Scientist: The target is a DUF1697 domain-containing protein from Hyphomicrobiales: MATKPSTYVILLRAIGPVTHRLMSMAAWREASAVAGFEAPETLVNTGNMIAGFDGSAIRASLVMADLLQGFGLGENVVPIVRKPSVLQRLIKADPIGEAAINRSNQTGVYFFAASKPDFSWLAAYDGPEAVHVVQDHLVIDFRGDVAQSGRLIRLIDKQCGVNTARNWNSVRRIAERCGMRDNSMRSASRSTGGP

The starting nanobody is: QVQLVESGGGLVQAGGSLRLSCAASGYTFLINDVGWFRQAPGKEREGVAAMDINLGLTLYADSVKGRFTISRDKGKNTVYLQMDSLKPEDTATYYCAATIDLLFGLYFTHWGQGTQVTVSS

Predicted starting complex, target first:
């Protein structure tokens, strides 16, 4: 029985100007298609992809990590893979309301390589940021320039391990695009296809 | 806060060498990329060299490849630009700049004040 490919969101850690020159988004899409990712689509220039993959999230992550080696990006560029429903639930939860609307550049949604990050340290955190736990992710209103939140960010790195973050608008755009791809499939499925 | 301070500029004869330093202070672990830029009078600012701090990957403008080397001090928050075989056209104000995690666009958002490099013929 053939399994239907699952749709995944792939978030790359540590993409910036240097890595963008070594691996353009077009080159990343092309290499991903060659590696077996279906209909790869990149969004925003921070290393975000939506693609189909016939296999588990873990296997998708391993295949992606291997193909990234071909660009010379090193082992620290770690793909973090999620199902679209994870991003959609984060957006629906929307714990940061006003910041999401008016100050998205002062927000962060943290995705972790660990399946069960340890957030117990938050009970003792007394900084100015508003930190929310949503389904093994952090959603943060930094309440200011992210560069001023070094103490919080250092704690996240130390306590929760390998991670990548996006501002709220980036997560919302990715989640909306995932919904559009899903709606196209549902619309095609509802048409009975008969003459 | 993240702050950057350049040093090491000066006057040098063509063919000579200089080493520029960029000392970072504050929450330096937030820095993702460091770049060296330069601007000569009447010209647009241009990228010279860049380093992804976490990955150690480097890029150079074609005009400086083989002559300039970007490097870092592991135990200190300092990035260097070693400039060898200097030419009069390398005369410019040199700036150190950084990208910060989560402050995306492809833009360097934090800048030093600049250091003057003058290469005499």
């Amino acid at each position: 029985m053939a399994t239907k490919p699952s749709t995944y969101v792939i978030l790359l850690r540590a993409i910036g100007p240097v890595t963008h020159r070594l691996m353009s988004m077009a080159a990343w899409r092309e290499a991903s298609a060659v590696a077996g990712f279906e209909a790869p689509e990149t969004l925003v220039n921070t290393g975000n992809m939506i693609a189909g993959f016939d296999g588990s999230a873990i296997r998708a992550s391993l295949v992606m990590a291997d193909l990234l080696q071909g660009f010379g990006l090193g082992e620290n560029v770690v793909p973090i893979v999620r199902k679209p429903s994870v991003l959609q639930r984060l957006i629906k939860a929307d714990p940061i309301g006003e910041a999401a609307i008016n100050r998205s550049n002062q927000t962060g949604v943290y995705f972790f390589a660990a399946s069960k990050p340890d957030f117990s340290w938050l009970a003792a955190y007394d900084g100015p940021e508003a930190v929310h736990v949503v389904q093994d992710h952090l959603v943060i209103d930094f309440r200011g320039d992210v560069a001023q939140s070094g103490r919080l960010i250092r704690l996240i790195d130390k306590q929760c391990g390998v991670n990548t973050a996006r501002n709220w608008n980036s997560v919302r755009r990715i989640a909306e695009r995932c919904g559009m791809r899903d709606n196209s499939m549902r619309s095609a499925s509802r048409s009975t296809g008969g003459p | 806060q993240v702050q950057l301070v350049e040093s090491g500029g000066g006057l040098v004869q063509a063919g000579g060498s200089l080493r520029l330093s960029c000392a970072a202070s504050g929450y330096t672990f937030l820095i993702n990329d460091v770049g060296w830029f330069r601007q000569a009078p009447g010209k647009e600012r241009e990228g010279v060299a860049a380093m992804d701090i976490n990955l150690g990957l480097t890029l150079y403008a074609d005009s400086v490849k083989g002559r300039f080397t970007i490097s870092r001090d592991k135990g200190k928050n300092t990035v260097y630009l070693q400039m060898d075989s200097l030419k009069p056209e390398d005369t410019a104000t040199y700036y150190c700049a950084a990208t910060i995690d989560l402050l995306f666009g492809l833009y360097f958002t934090h800048w030093g004040q600049g250091t003057q490099v003058t290469v005499s013929s």

How does it sit?

Colleague: All structures and outcomes here come from computation, not measurement. Numbering runs sequentially along each chain. CDR1's Tyr27, Phe29 and Leu30 lie along the target's helical Ala147–Arg154 stretch, while Asp33 hydrogen-bonds to the backbone of target Val18. CDR2 covers target Val18, Arg21, Leu22 and Asn76, and CDR3 reaches target Pro17, Val146 and Ala165.

Scientist: Does Thr99→Met strengthen the binder's hold?

Colleague: Yes, it strengthens predicted binding. This CDR3 threonine rests on target Pro17. Methionine also reaches Gly16, so its longer, nonpolar chain probably covers that surface better. This candidate becomes the working design.

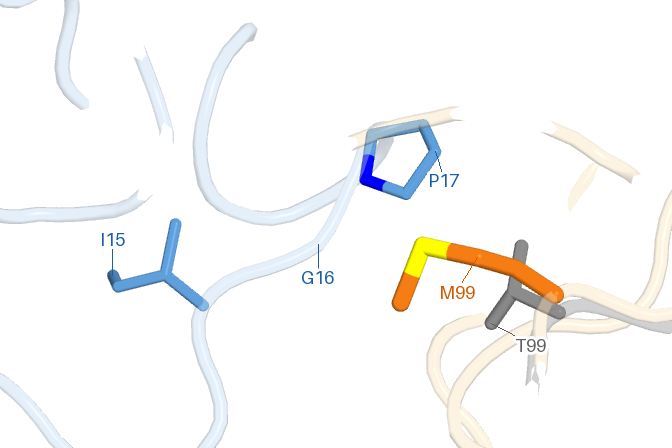
Thr99→Met beside target Gly16 and Pro17, with the old side chain gray, the new orange and target residues blue. Each close-up shows one of several predicted models, with close polar atoms joined by dashes; only those that persist from model to model count as bonds in the text.

Scientist: Is it correct that Leu59→Tyr with Phe108→Tyr outperforms the working design?

Colleague: Correct, it is predicted to, and both are kept. In CDR2, Tyr59 gives up target Val18 but adds a hydrogen bond to Arg21. CDR3's ring at 108 stays on target Pro17. Either change could be responsible.

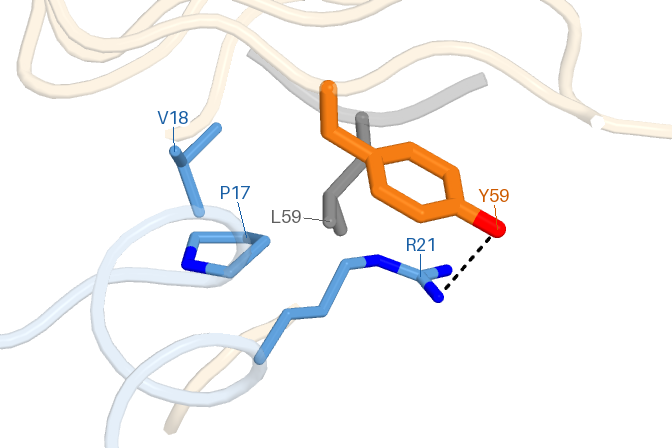
Leu59→Tyr with target Pro17, Val18 and Arg21.

Scientist: Your verdict on Leu102→Ile, Leu103→Asn and Leu106→Ile in CDR3: help, hindrance or neither?

Colleague: A predicted hindrance. Ile102 shifts from target Ile15 and Thr46 to the patch around Phe142, Val146 and Ala165, which position 103 abandons. Ile106 adds target Pro17. Losing a hydrophobic side chain at 103 may be the cost, though that isn't isolated.

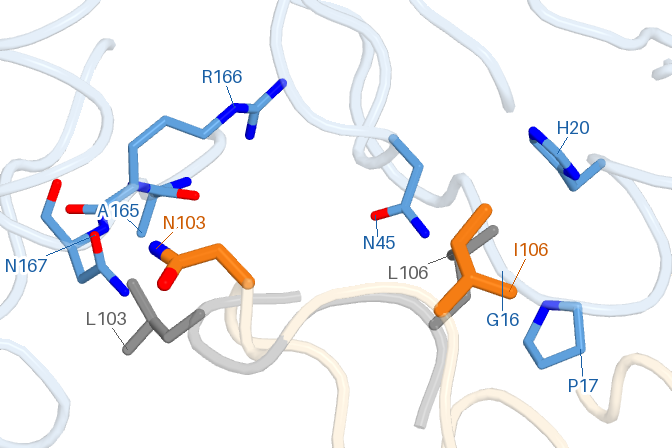
Leu103→Asn and Leu106→Ile with target Pro17, Asn45, Arg166 and Asn167.

Scientist: Does Leu30→Phe with Leu55→Tyr outperform the working design?

Colleague: No, it is predicted to underperform badly. The leucines meet target Ala147 and Ile153 from CDR1, and Asn76 from CDR2. Rings may be too bulky, but the candidate has no reliable placement to inspect.

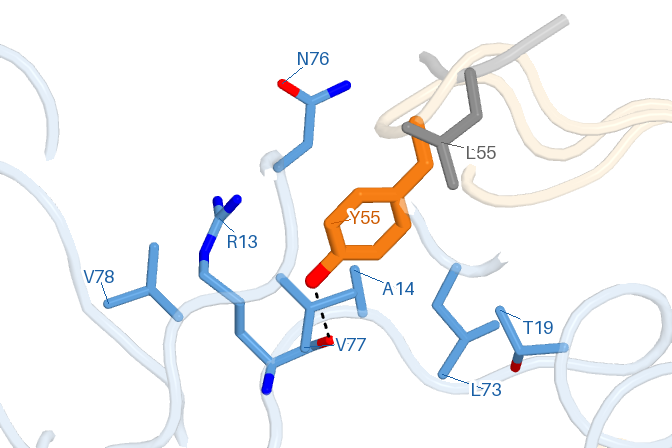
Leu55→Tyr with target Thr19, Leu73 and Asn76.

Scientist: Does Phe104→Gln strengthen the hold?

Colleague: No, predicted binding stays roughly where it was. This CDR3 ring now lies against target Val146, whereas glutamine only grazes Asn105 and Asn167. The ring seems dispensable, but the working design is unchanged.

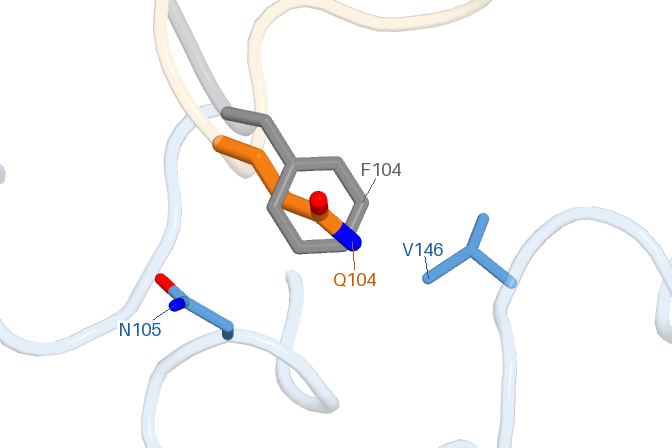
Phe104→Gln with target Asn105 and Val146.

Scientist: Is it correct that Met51→Lys beats the working design?

Colleague: Incorrect; it is predicted to underperform. Either CDR2 side chain merely brushes target Val18, but binder Asp33 loses its hydrogen bond to that residue. The added charge may disturb the binder's local shape.

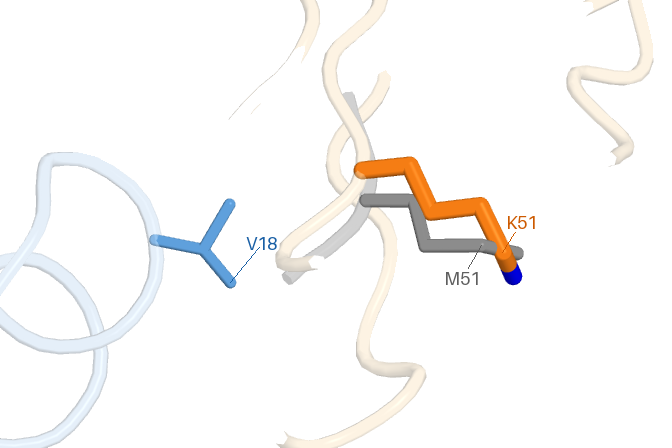
Met51→Lys near target Val18.

Scientist: Are Ala50→Phe and Leu102→Met together a help, a hindrance or neither?

Colleague: A hindrance, by prediction. CDR2's position 50 still hardly reaches target Val18, and 102 keeps target Ile15 and Thr46. The harm may be indirect: binder Asp33 again loses its hydrogen bond, and both it and Met99 leave target Gly16.

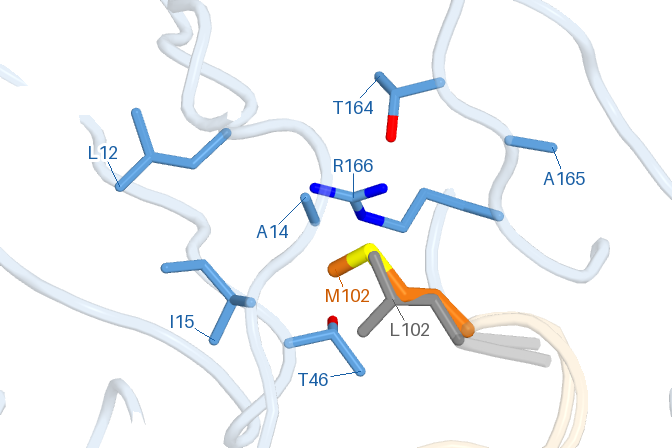
Leu102→Met with target Ile15, Thr46 and Ala165.

Scientist: Does the Leu57→Phe candidate outperform the working design?

Colleague: Yes, its modelled binding is better, and the change stays. This CDR2 position keeps target Leu22 and adds Gly72 and Leu73, suggesting the broader ring bridges a nonpolar patch. Binder Asn54 also gains target Asn76.

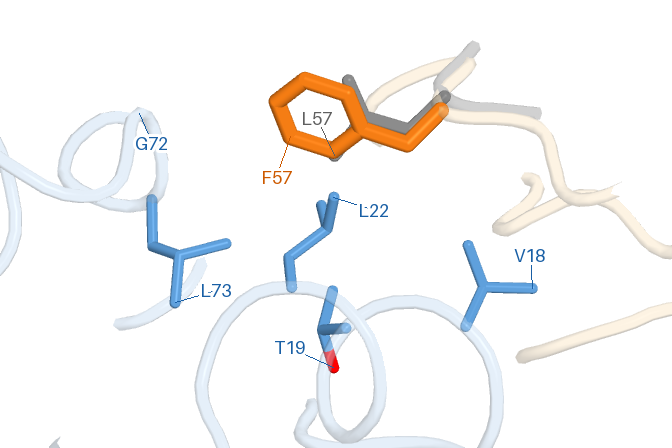
Leu57→Phe with target Leu22, Gly72 and Leu73.

Scientist: Do Ile100→Leu and Leu106→Ile in CDR3 tighten the hold?

Colleague: No, predicted binding gets much weaker. Position 100 draws back from target Ala147, while 106 adds target Pro17. Binder Leu102 changes partners, and Tyr59 loses its hydrogen bond to target Arg21. Even altered branching apparently can unsettle the interface.

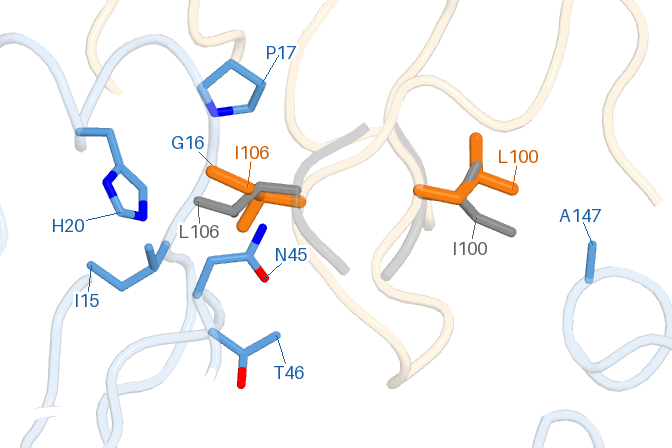
Ile100→Leu and Leu106→Ile with target Pro17, His20, Asn45 and Ala147.

Scientist: Is it correct that Tyr108→Thr outperforms the working design?

Colleague: Incorrect; the prediction is far worse. Tyrosine lies on target Pro17, and with threonine no dependable binding arrangement emerges. Aromatic faces stack well on proline, which a short side chain probably cannot match.

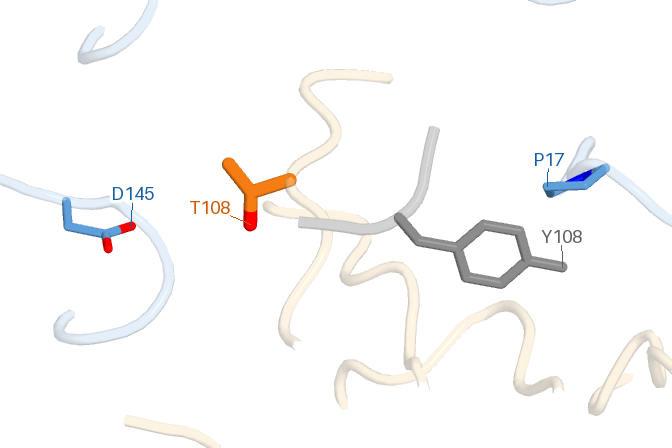
Tyr108→Thr overlaid on the earlier pose, with target Pro17 and Asp145.

Scientist: What is your verdict on Tyr59→Phe, Ile100→Leu and Phe104→Gln together?

Colleague: A predicted help, and all are carried forward. Phe59 loses the hydrogen bond but touches target Val18 and Leu22 as well as Arg21. Leu100 only skims target Ala147. Gln104 leaves target Val146 to lie against Arg166 and hydrogen-bond to Leu12's backbone. Binder Asp101 also gains a salt bridge with target Arg13. Gln104 alone is neutral and Leu100 appears in a losing pair, so context may matter, and no single change earns the credit.

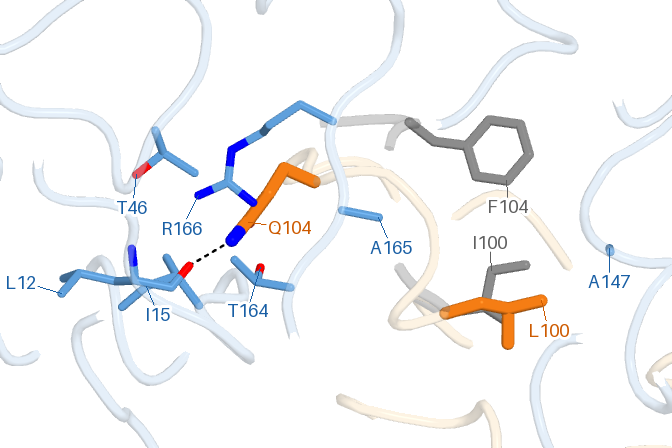
Phe104→Gln and Ile100→Leu with target Leu12, Ala147 and Arg166, the old binder overlaid on the new pose.

Scientist: Does Phe59→Glu outperform the working design?

Colleague: No, it is expected to bind far worse. Glutamate forms a salt bridge with target Arg21 but gives up Val18 and Leu22, and binder Gln104 loses its new contacts. The charge pair apparently cannot replace hydrophobic coverage.

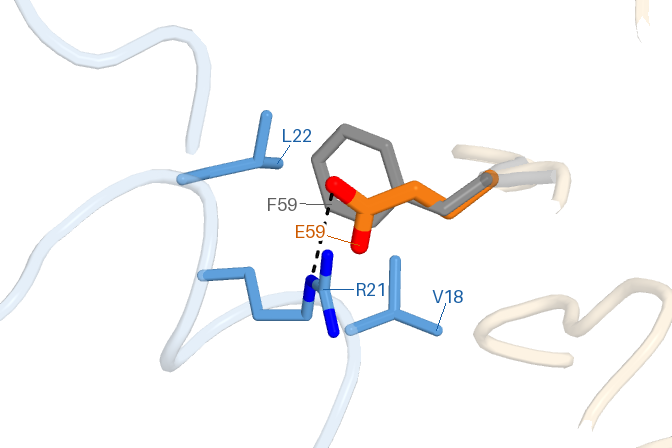
Phe59→Glu with target Val18, Arg21 and Leu22.

Scientist: Do Asp33→Tyr, Met51→Phe and Leu55→Tyr strengthen the hold?

Colleague: No, the prediction is much poorer, with no trustworthy placement. In the working design, Asp33 sits closely against target Gly16 through Val18, Met51 is peripheral, and Leu55 meets target Leu73 and Asn76. Crowding is plausible, but blame can't be assigned.

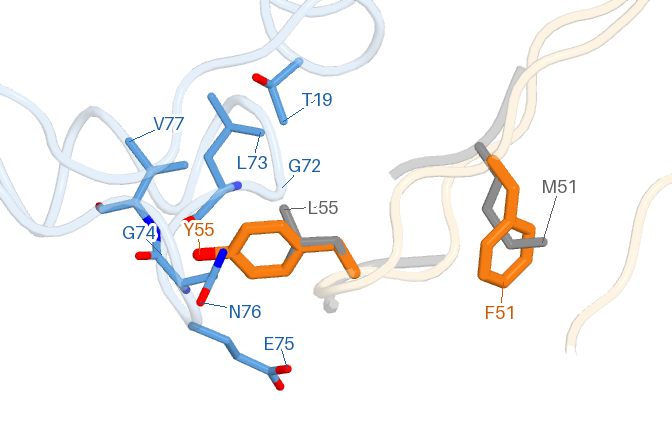
Leu55→Tyr and Met51→Phe overlaid on the earlier pose, with target Thr19, Leu73 and Asn76.

Scientist: Is it correct that Leu55→Ile with Met99→Thr beats the working design?

Colleague: Incorrect; its computed binding falls far short. Ile55 largely withdraws from target Leu73 and leaves Asn76, while Thr99 keeps target Pro17. Binder Phe57 also loses target Gly72. Both the altered branching and undoing the earlier methionine gain could contribute.

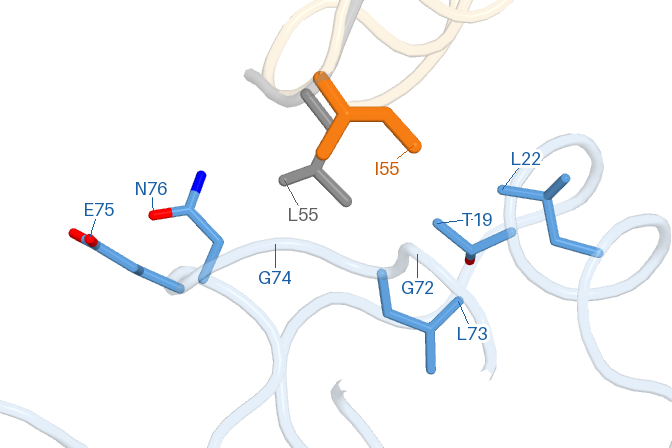
Leu55→Ile with target Gly72, Leu73 and Asn76.

Scientist: Phe29→Leu with Tyr108→Leu: help, hindrance or neither?

Colleague: A large predicted hindrance. Phe29 covers target Gly150, Ile153 and Arg154, and Tyr108 covers target Pro17. With leucines, the binder's position becomes uncertain, suggesting that at least one site needs more than hydrophobicity.

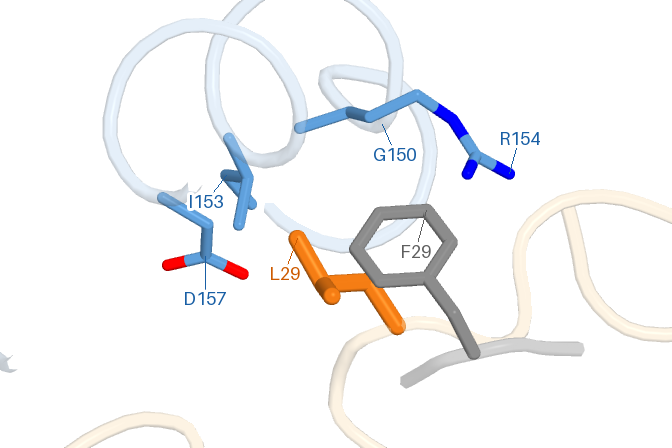
Phe29→Leu overlaid on the earlier pose, with target Gly150, Ile153 and Arg154.

Scientist: Does Tyr27→Gly outperform the working design?

Colleague: No, it is predicted to do far worse. Tyrosine covers target Gly150, whereas glycine scarcely reaches Ala147. Binder Phe29 and Leu30 lose target Arg154 and Ile153 respectively, so removing the ring and adding flexibility probably unseats CDR1.

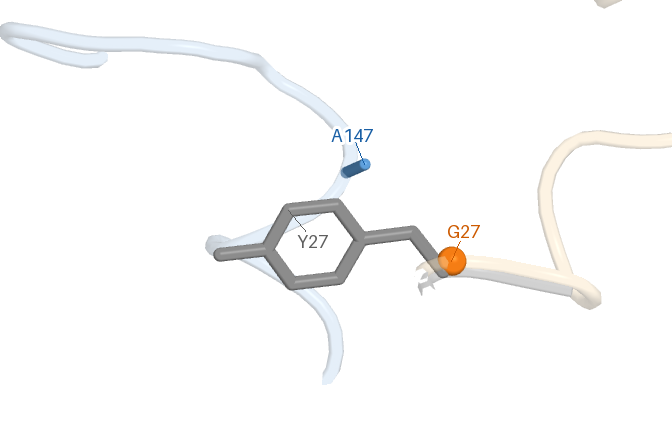
Tyr27→Gly near target Ala147, the old binder overlaid on the new pose.

Scientist: Which design is best overall?

Colleague: The one carrying Leu57→Phe, Leu59→Phe, Thr99→Met, Ile100→Leu, Phe104→Gln and Phe108→Tyr. It is predicted to bind far better than the start, with a confidently modelled interface: QVQLVESGGGLVQAGGSLRLSCAASGYTFLINDVGWFRQAPGKEREGVAAMDINLGFTFYADSVKGRFTISRDKGKNTVYLQMDSLKPEDTATYYCAAMLDLLQGLYYTHWGQGTQVTVSS

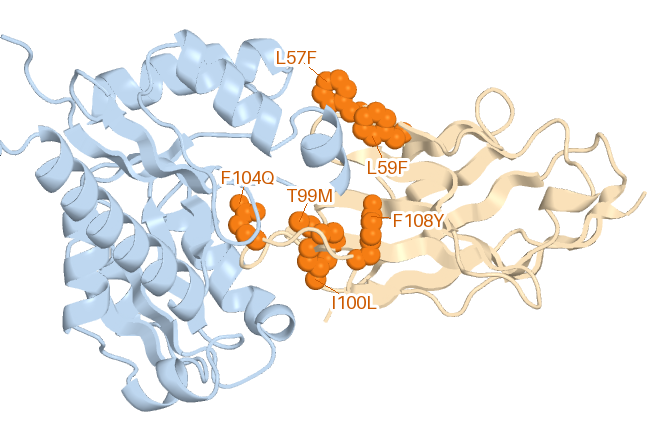
The final complex, target pale blue and binder pale orange, with side chains that differ from the start as orange spheres.

Scientist: What does this target want from a binder?

Colleague: The predictions favor broad nonpolar coverage. Single changes support binder Met99 on target Pro17, Phe57 across target Leu22 and Gly72, and Phe59 over target Val18 and Leu22. They also support keeping rings at 108, on target Pro17, and at 27, on target Gly150. Combined changes suggest, less firmly, keeping binder Phe29 and the leucines at 55, 103 and 106.

Polar contacts accompany that packing: binder Asp33 and Gln104 bond to the target's backbone, and Asp101 pairs with target Arg13.

The predictions disfavor lysine at 51, glutamate at 59 and shrinking the rings at 27 or 108. They also go against combinations that add bulk at 50 or 55, put isoleucine at 55 or 106, or disturb Asp33's hydrogen bond.